# Fitting a minibinder to the helices of an HPt domain

The site on this HPt domain-containing protein from *Rhodospirillum rubrum* mixes hydrophobic side chains with charged and polar ones. A binder must cover the former while leaving the latter either a partner or access to water. All structures and binding outcomes here are model outputs, not measurements.

Target: MGSRQETVADGDGVIEAVSARLADEYLRGAADDLVVMAAILHEMEADPDRHDVLLPEIFRLSHDIKGQGGSFGYDLMSRIGNNLCRYLEILEVPLSAGQLARLSLYLETMRAVLGNRLRGDGGTRGAHLLAELALTTPSAA

Starting binder: MSELEKYGEKLLKKYPTRNLIRIIRKALKRYREAEEGNSPEDKKVFENLEKLLEIMQEDEDRR

Computed backbone of the complex, before any changes:
Amino acid sequence: MGSRQETVADGDGVIEAVSARLADEYLRGAADDLVVMAAILHEMEADPDRHDVLLPEIFRLSHDIKGQGGSFGYDLMSRIGNNLCRYLEILEVPLSAGQLARLSLYLETMRAVLGNRLRGDGGTRGAHLLAELALTTPSAA
Amino acid sequence: MSELEKYGEKLLKKYPTRNLIRIIRKALKRYREAEEGNSPEDKKVFENLEKLLEIMQEDEDRR
């Protein structure tokens, strides 16, 4: 019982298992949300007249990803989701082809985070992904 | 203070309580639905998730 602060006791094993279970639940929900976002984006690419009803659905999914990722060890996903939410807030429908391509880049970036299980801030890979997003944003500085 | 309580406090400092409650409830629901092959380790995790949920709800009520 002497090393509870170093987390080497029996309670440490249970907390790790609980934490892993919660992270798994986030991962499943985020993956499902990305599938739905991809479908919506394909529909937007085909039909500019529906952007006014489809864009709010993208925003809702992005907001969920933003709000939950950091709680369960995916701070990078929350940062990307926040960036996406801020971008969505300034858009006017119908979106241009360039704006749709940028939404696709956000989706690809989040899929890479989940596919590579980049926890926390994602380390060097996470910084690289964020830099790639920044290079394609309209704000140069 | 128990290790679970310490873990719960760390989560509450960084994240909205309702988001924590939502995810914990999803984990509990999956456990209940999965069921037939419950190992002793799964039951222990399930019990700790129930305790964590109770901690989150009581803390929210006190604030």

Along one target helix, V14, I15, A17, V18 and L22 offer nonpolar surface beside R21, E25 and R28. Another helix contributes G67, Q68, S71 and F72. The binder meets them with three helices and a loop. Each variant adds binder mutations to the running best, initially the starting design.

## L49K

L49K is predicted to render the binder far less sticky toward the target. In helix 3, L49 packs against target L22, whereas the lysine variant has no reliable docked pose. A likely reason is the cost of putting a charge, poorly hydrated, against a hydrophobic surface. Leucine stays.

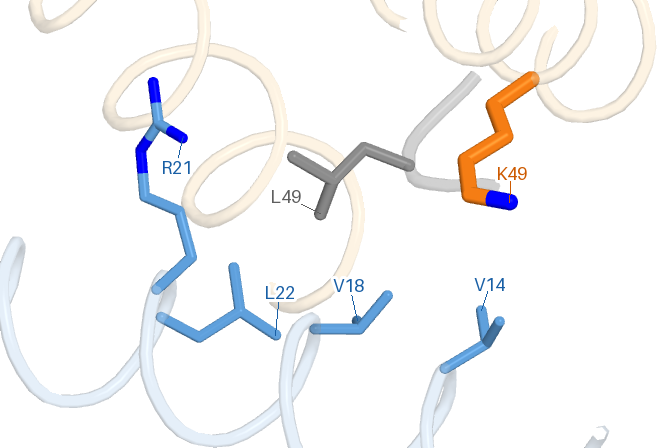
L49K laid onto the earlier pose near target V14, V18, R21 and L22, with the old side chain gray, the new one orange and target residues blue. These views use one predicted model apiece and draw its polar contacts as dashes; the discussion ignores those that don't recur across predictions.

## E3D + V45I

Taken as a pair, E3D + V45I appears binding-neutral in the model. In helix 1, E3 only grazes target I15, while D3 sits near the like-charged target D12. In helix 3, isoleucine keeps valine's contact with target A17 but trades V18 for R21. Binder Y15 also gains a hydrogen bond to the target's S71 backbone. These shifts bring no net gain, and neither mutation is kept.

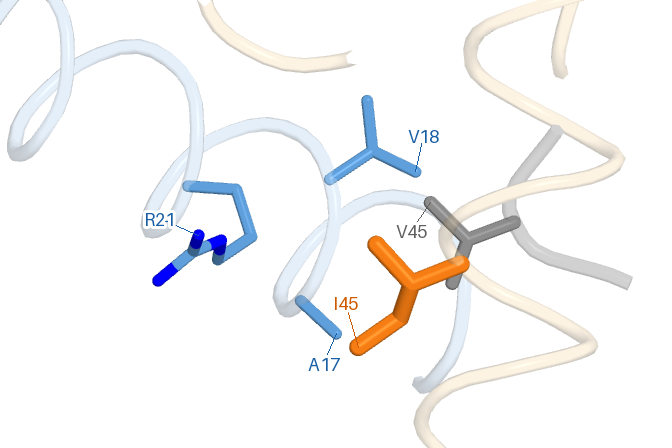
V45I beside target A17, V18 and R21.

## I23Q + R30L

I23Q + R30L is a large predicted regression from the running best. Both positions lie in helix 2, where I23 rests on target L22, E25 and F72, and R30 forms a salt bridge with target E25. The model cannot place the variant with confidence. Either a polar amide on hydrophobic surface or the missing ion pair could be responsible, and both mutations are dropped.

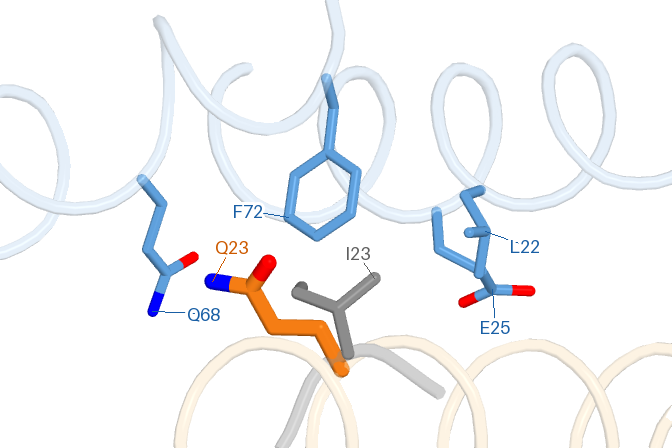
I23Q laid onto the earlier pose near target L22, E25, Q68 and F72.

## L52I

With L52I, the computed association seems to deteriorate sharply. L52, in helix 3, only brushes target V18 and L22, yet its isomer leaves the pose uncertain. Such light contact does not explain the loss. Isoleucine branches closer to the backbone, which may disturb the binder's own packing. Leucine is retained.

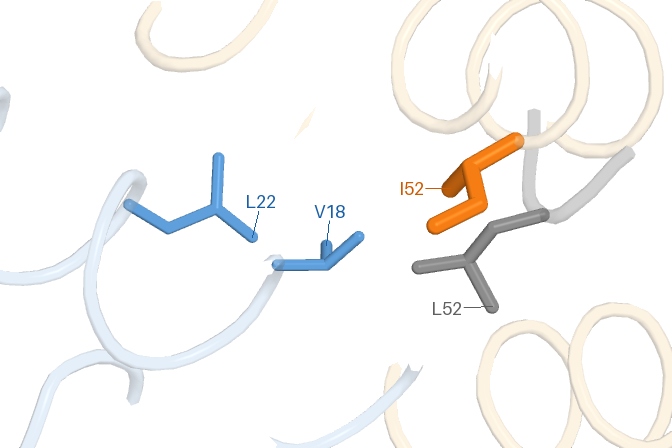
L52I beside target V18 and L22.

## A27D + K44I

A27D + K44I leaves the binder's predicted stickiness about where it was. In helix 2, A27 lies against target E25. Aspartate adds a salt bridge to target R21 but remains close to E25, so attraction and repulsion may cancel. In helix 3, I44 covers target V14 as lysine did, and binder L49 gains contact with target V18. The pair is not adopted.

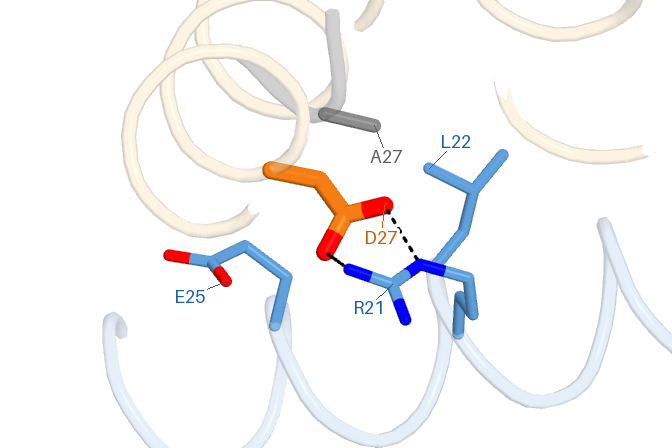
A27D beside target R21, L22 and E25.

## K26A

Taken on its own, K26A appears neutral for predicted binding. This helix 2 lysine hardly reaches target E25, while alanine packs against it. A nearby opposite charge need not make a useful ion pair, and this one seems dispensable. With nothing gained, the running best stands.

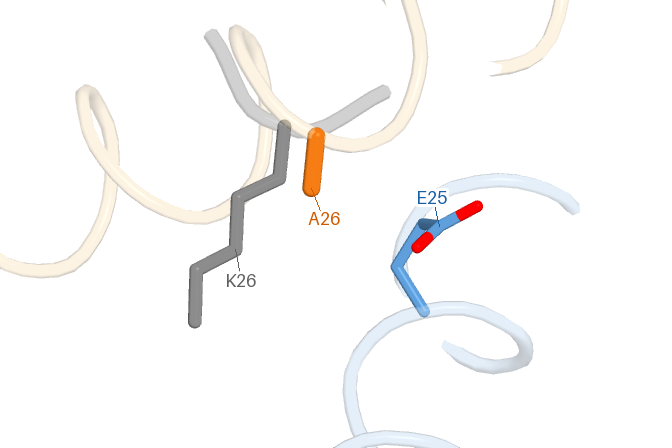
K26A beside target E25.

## E3F + Y31M

E3F + Y31M is a predicted regression from the running best. E3 and Y31, in helices 1 and 2, just skim target I15 and R21 respectively, and no dependable pose emerges once they are replaced. Phenylalanine may suit the acidic surroundings of target D12 poorly, or tyrosine may support the fold, but the contacts do not settle it. Both mutations are discarded.

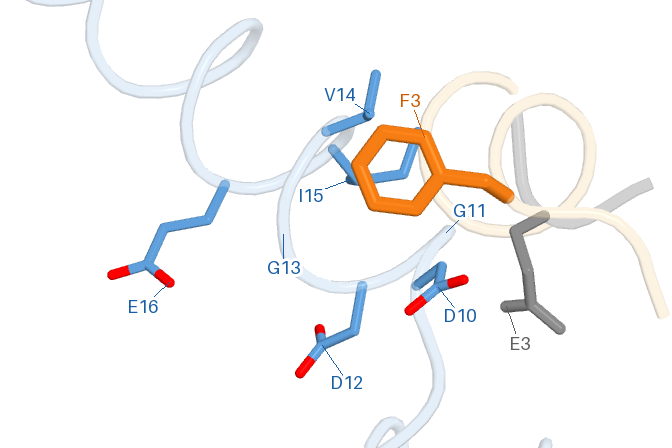
E3F laid onto the earlier pose near target residues D10 through E16.

## R22L

With R22L, the modelled association seems to hold. Binder R22, in helix 2, has only marginal contact with target D64 and Q68, and leucine makes no consistent contact at all. The arginine probably contributes little to the interface, but replacing it offers no advantage, so it stays.

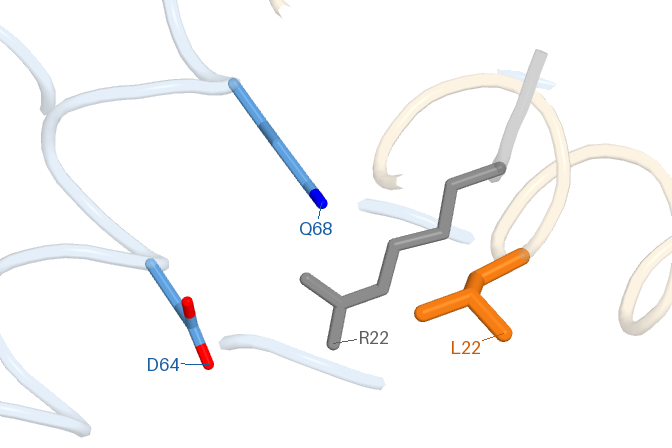
R22L with target D64 and Q68.

## A27Y + R30N

A27Y + R30N makes the binder much less sticky in the prediction, with no trustworthy pose. Tyrosine brings a large ring to where alanine meets target E25, and the short, neutral asparagine cannot reproduce R30's salt bridge to that residue. Crowding, loss of charge or both may be the cause. Neither mutation is carried forward.

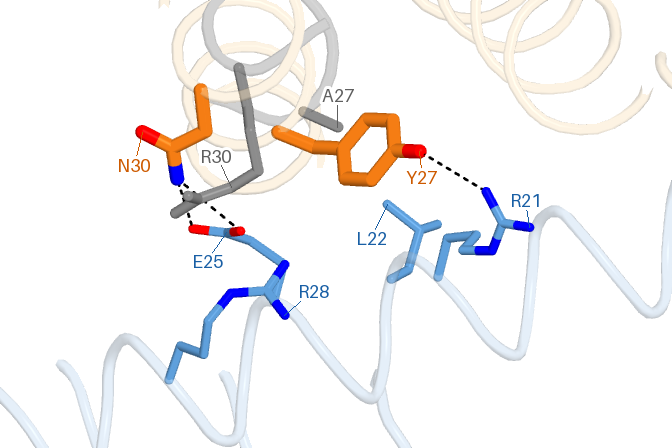
A27Y + R30N beside target R21, L22, E25 and R28.

## R30F + L52I

Taken together, R30F + L52I appears to disfavor predicted binding strongly, again without a well-defined pose. Phenylalanine removes both R30's attraction to target E25 and its possible repulsion from target R28. However, L52I alone already causes a large loss, so this variant says little about position 30. The running best is unchanged.

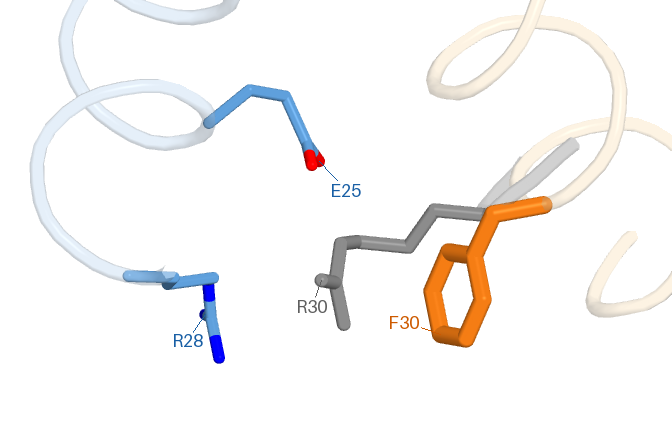
R30F laid onto the earlier pose near target E25 and R28.

## E3K + Y7F

E3K + Y7F shows essentially no predicted change from the running best. In helix 1, K3 reaches target G11 and forms a salt bridge with target D12. F7 keeps tyrosine's packing on target I15 and S19 and adds L22, suggesting that the hydroxyl is expendable. Meanwhile, binder Y15 loses its hydrogen bond to the target's G70 backbone, perhaps offsetting the gains. The pair is set aside.

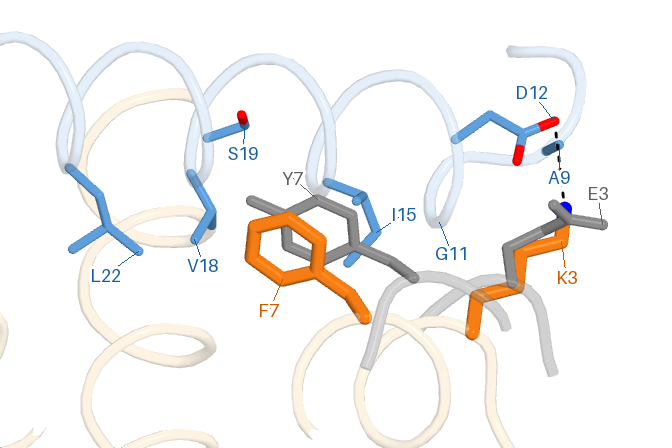
E3K + Y7F beside target A9, G11, D12, I15, V18, S19 and L22.

## Y7H

With Y7H, the predicted association seems to weaken greatly. The contacts with target I15 and S19 give way to an uncertain pose. Since phenylalanine is tolerated in the previous pair, the likely requirement is a large hydrophobic ring, which the smaller, more polar imidazole does not supply. Tyrosine remains.

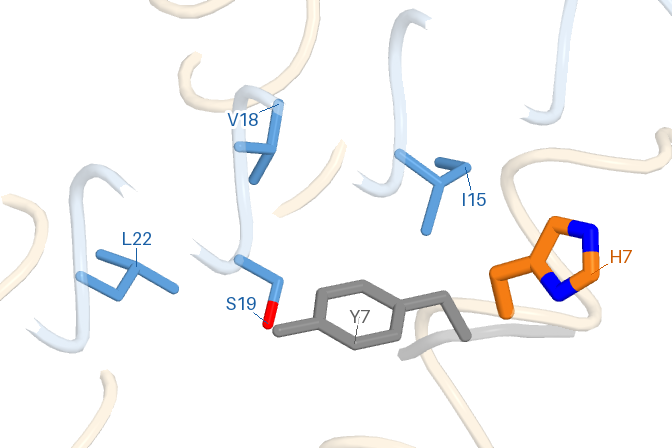
Y7H laid onto the earlier pose near target I15, V18, S19 and L22.

## Y15Q + K26G

Y15Q + K26G is predicted to render the binder far stickier toward the target. In the loop, Y15 lies on target G70 and S71 and hydrogen-bonds to the G70 backbone. Q15 instead bonds to the G67 backbone and to S71, while packing against Q68, S71 and F72. Its flexible amide can both donate and accept hydrogen bonds, which plausibly suits this polar patch.

G26, like the lysine, scarcely meets target E25, and binder Y7 now reaches target L22. The contacts point toward glutamine, but neither mutation is tested alone. Both enter the new running best.

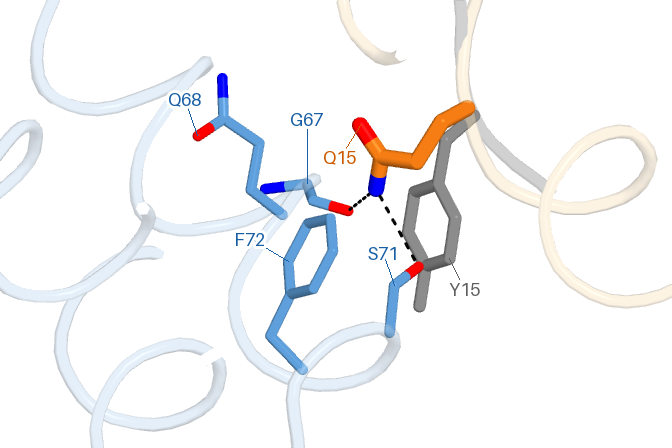
Y15Q beside target G67, Q68, S71 and F72, with the old binder laid onto the new pose.

## N19F

Taken on its own, N19F appears to favor binding in the model. In helix 2, N19 initially bonds to the target's G67 backbone, but in the running best it merely grazes target Q68. Phenylalanine packs on both Q68 and F72, while binder Q15 and I23 lose contact with F72. A broad ring probably covers this aromatic target residue more effectively. N19F joins the running best.

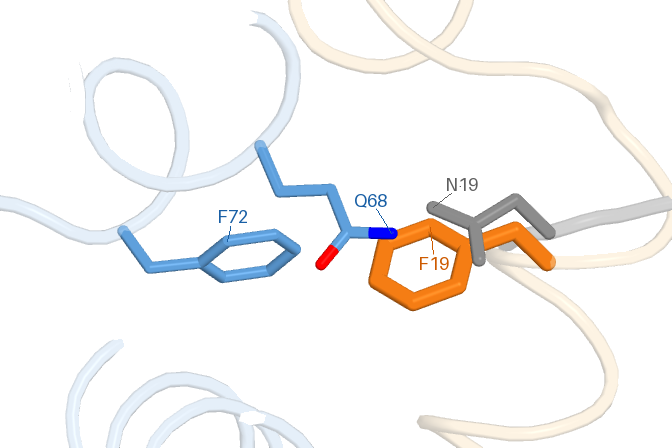
N19F beside target Q68 and F72.

## E3K + N48A

E3K + N48A is predicted to be about level with the running best. K3 contacts target G11 and turns a like-charge approach to target D12 into a salt bridge. In helix 3, alanine gives up N48's packing on target V14, only brushing V14 and V18. Binder I23 regains target F72, while binder Y7 loses target L22. The changes may balance, or the exposed salt bridge may be worth little. Neither mutation is kept.

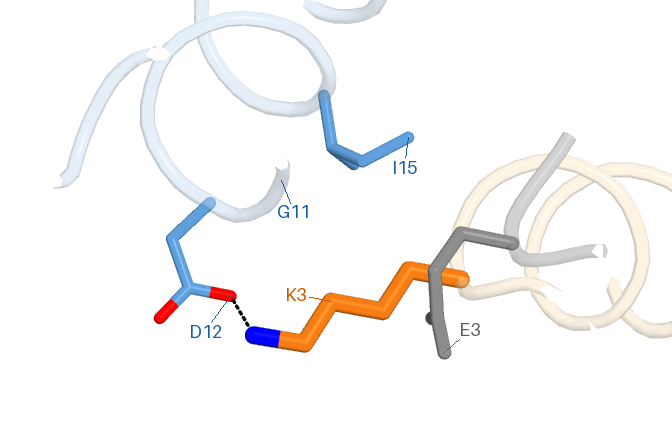
E3K beside target G11, D12 and I15.

## Q15L + L49F

With Q15L + L49F, the computed association seems to deteriorate severely, and the pose becomes unreliable. Leucine's side chain cannot make Q15's hydrogen bonds to target G67 and S71. Phenylalanine may also be too bulky where L49 fits against target V18 and L22. The two effects cannot be separated, and both mutations are dropped.

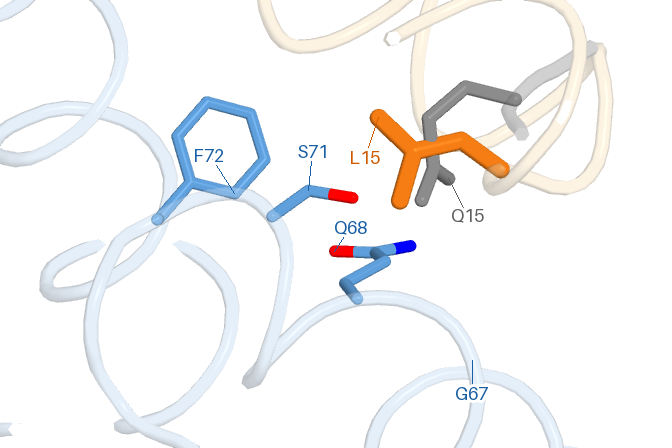
Q15L beside target G67, Q68, S71 and F72.

## L52V

L52V is expected to make the binder far less sticky. Leucine's faint contact with target V18 and L22 gives way to no steady contact, and binder E3 no longer lies close to target D12. Neither change readily explains so large a loss. Valine and isoleucine are both β-branched and less helix-favoring than leucine, suggesting that L52 supports the binder's shape. Leucine stays.

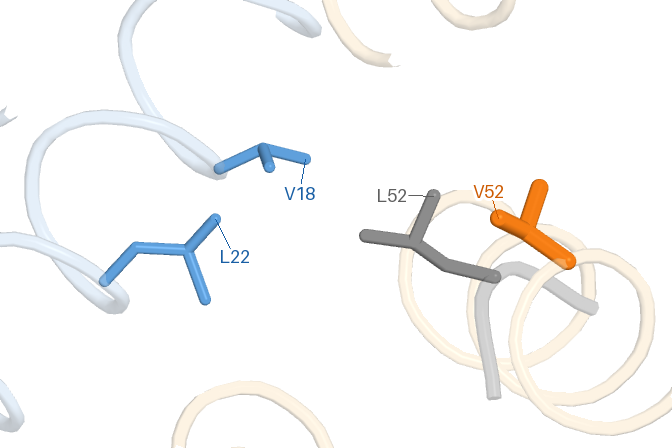
L52V with target V18 and L22.

## The resulting design

The overall best carries Y15Q + N19F + K26G. It has a confidently modelled interface and is predicted to bind far better than the starting design.

Final binder: MSELEKYGEKLLKKQPTRFLIRIIRGALKRYREAEEGNSPEDKKVFENLEKLLEIMQEDEDRR

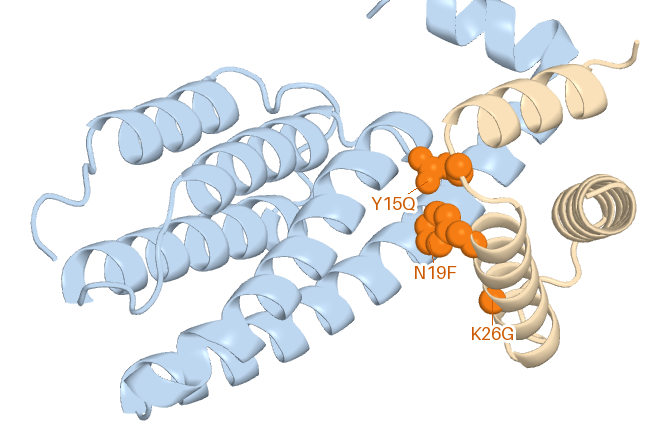
The final complex, with the target pale blue, the binder pale orange and side chains that differ from the start as orange spheres.

## What this target wants from a binder

The predictions favor hydrophobic cover for the target's nonpolar strip. Binder L4 and Y7 meet target I15, while binder Y7, I23, I24 and L49 surround target L22. Binder V45 covers target A17 and V18, and binder K44 and N48 lie over target V14. Position 7 appears to need a large hydrophobic ring, and positions 49 and 52 do best as leucine. Histidine at 7, lysine at 49 and β-branched residues at 52 are to be avoided.

At the other target helix, the predictions favor a hydrogen-bonding glutamine at binder position 15, facing target G67 and S71, with phenylalanine at 19 against target Q68 and F72. The evidence for glutamine comes only from paired mutations, and the role of its companion G26 is unresolved.

Among the charges, binder R30 pairs with target E25 and binder D42 with target R21. R30 is prudent to keep, since every variant lacking it fares far worse, although each carries another mutation. Variants adding salt bridges at positions 3 or 27 bring no net predicted gain, so this site appears to reward well-fitted packing and hydrogen bonds more than extra charge pairs.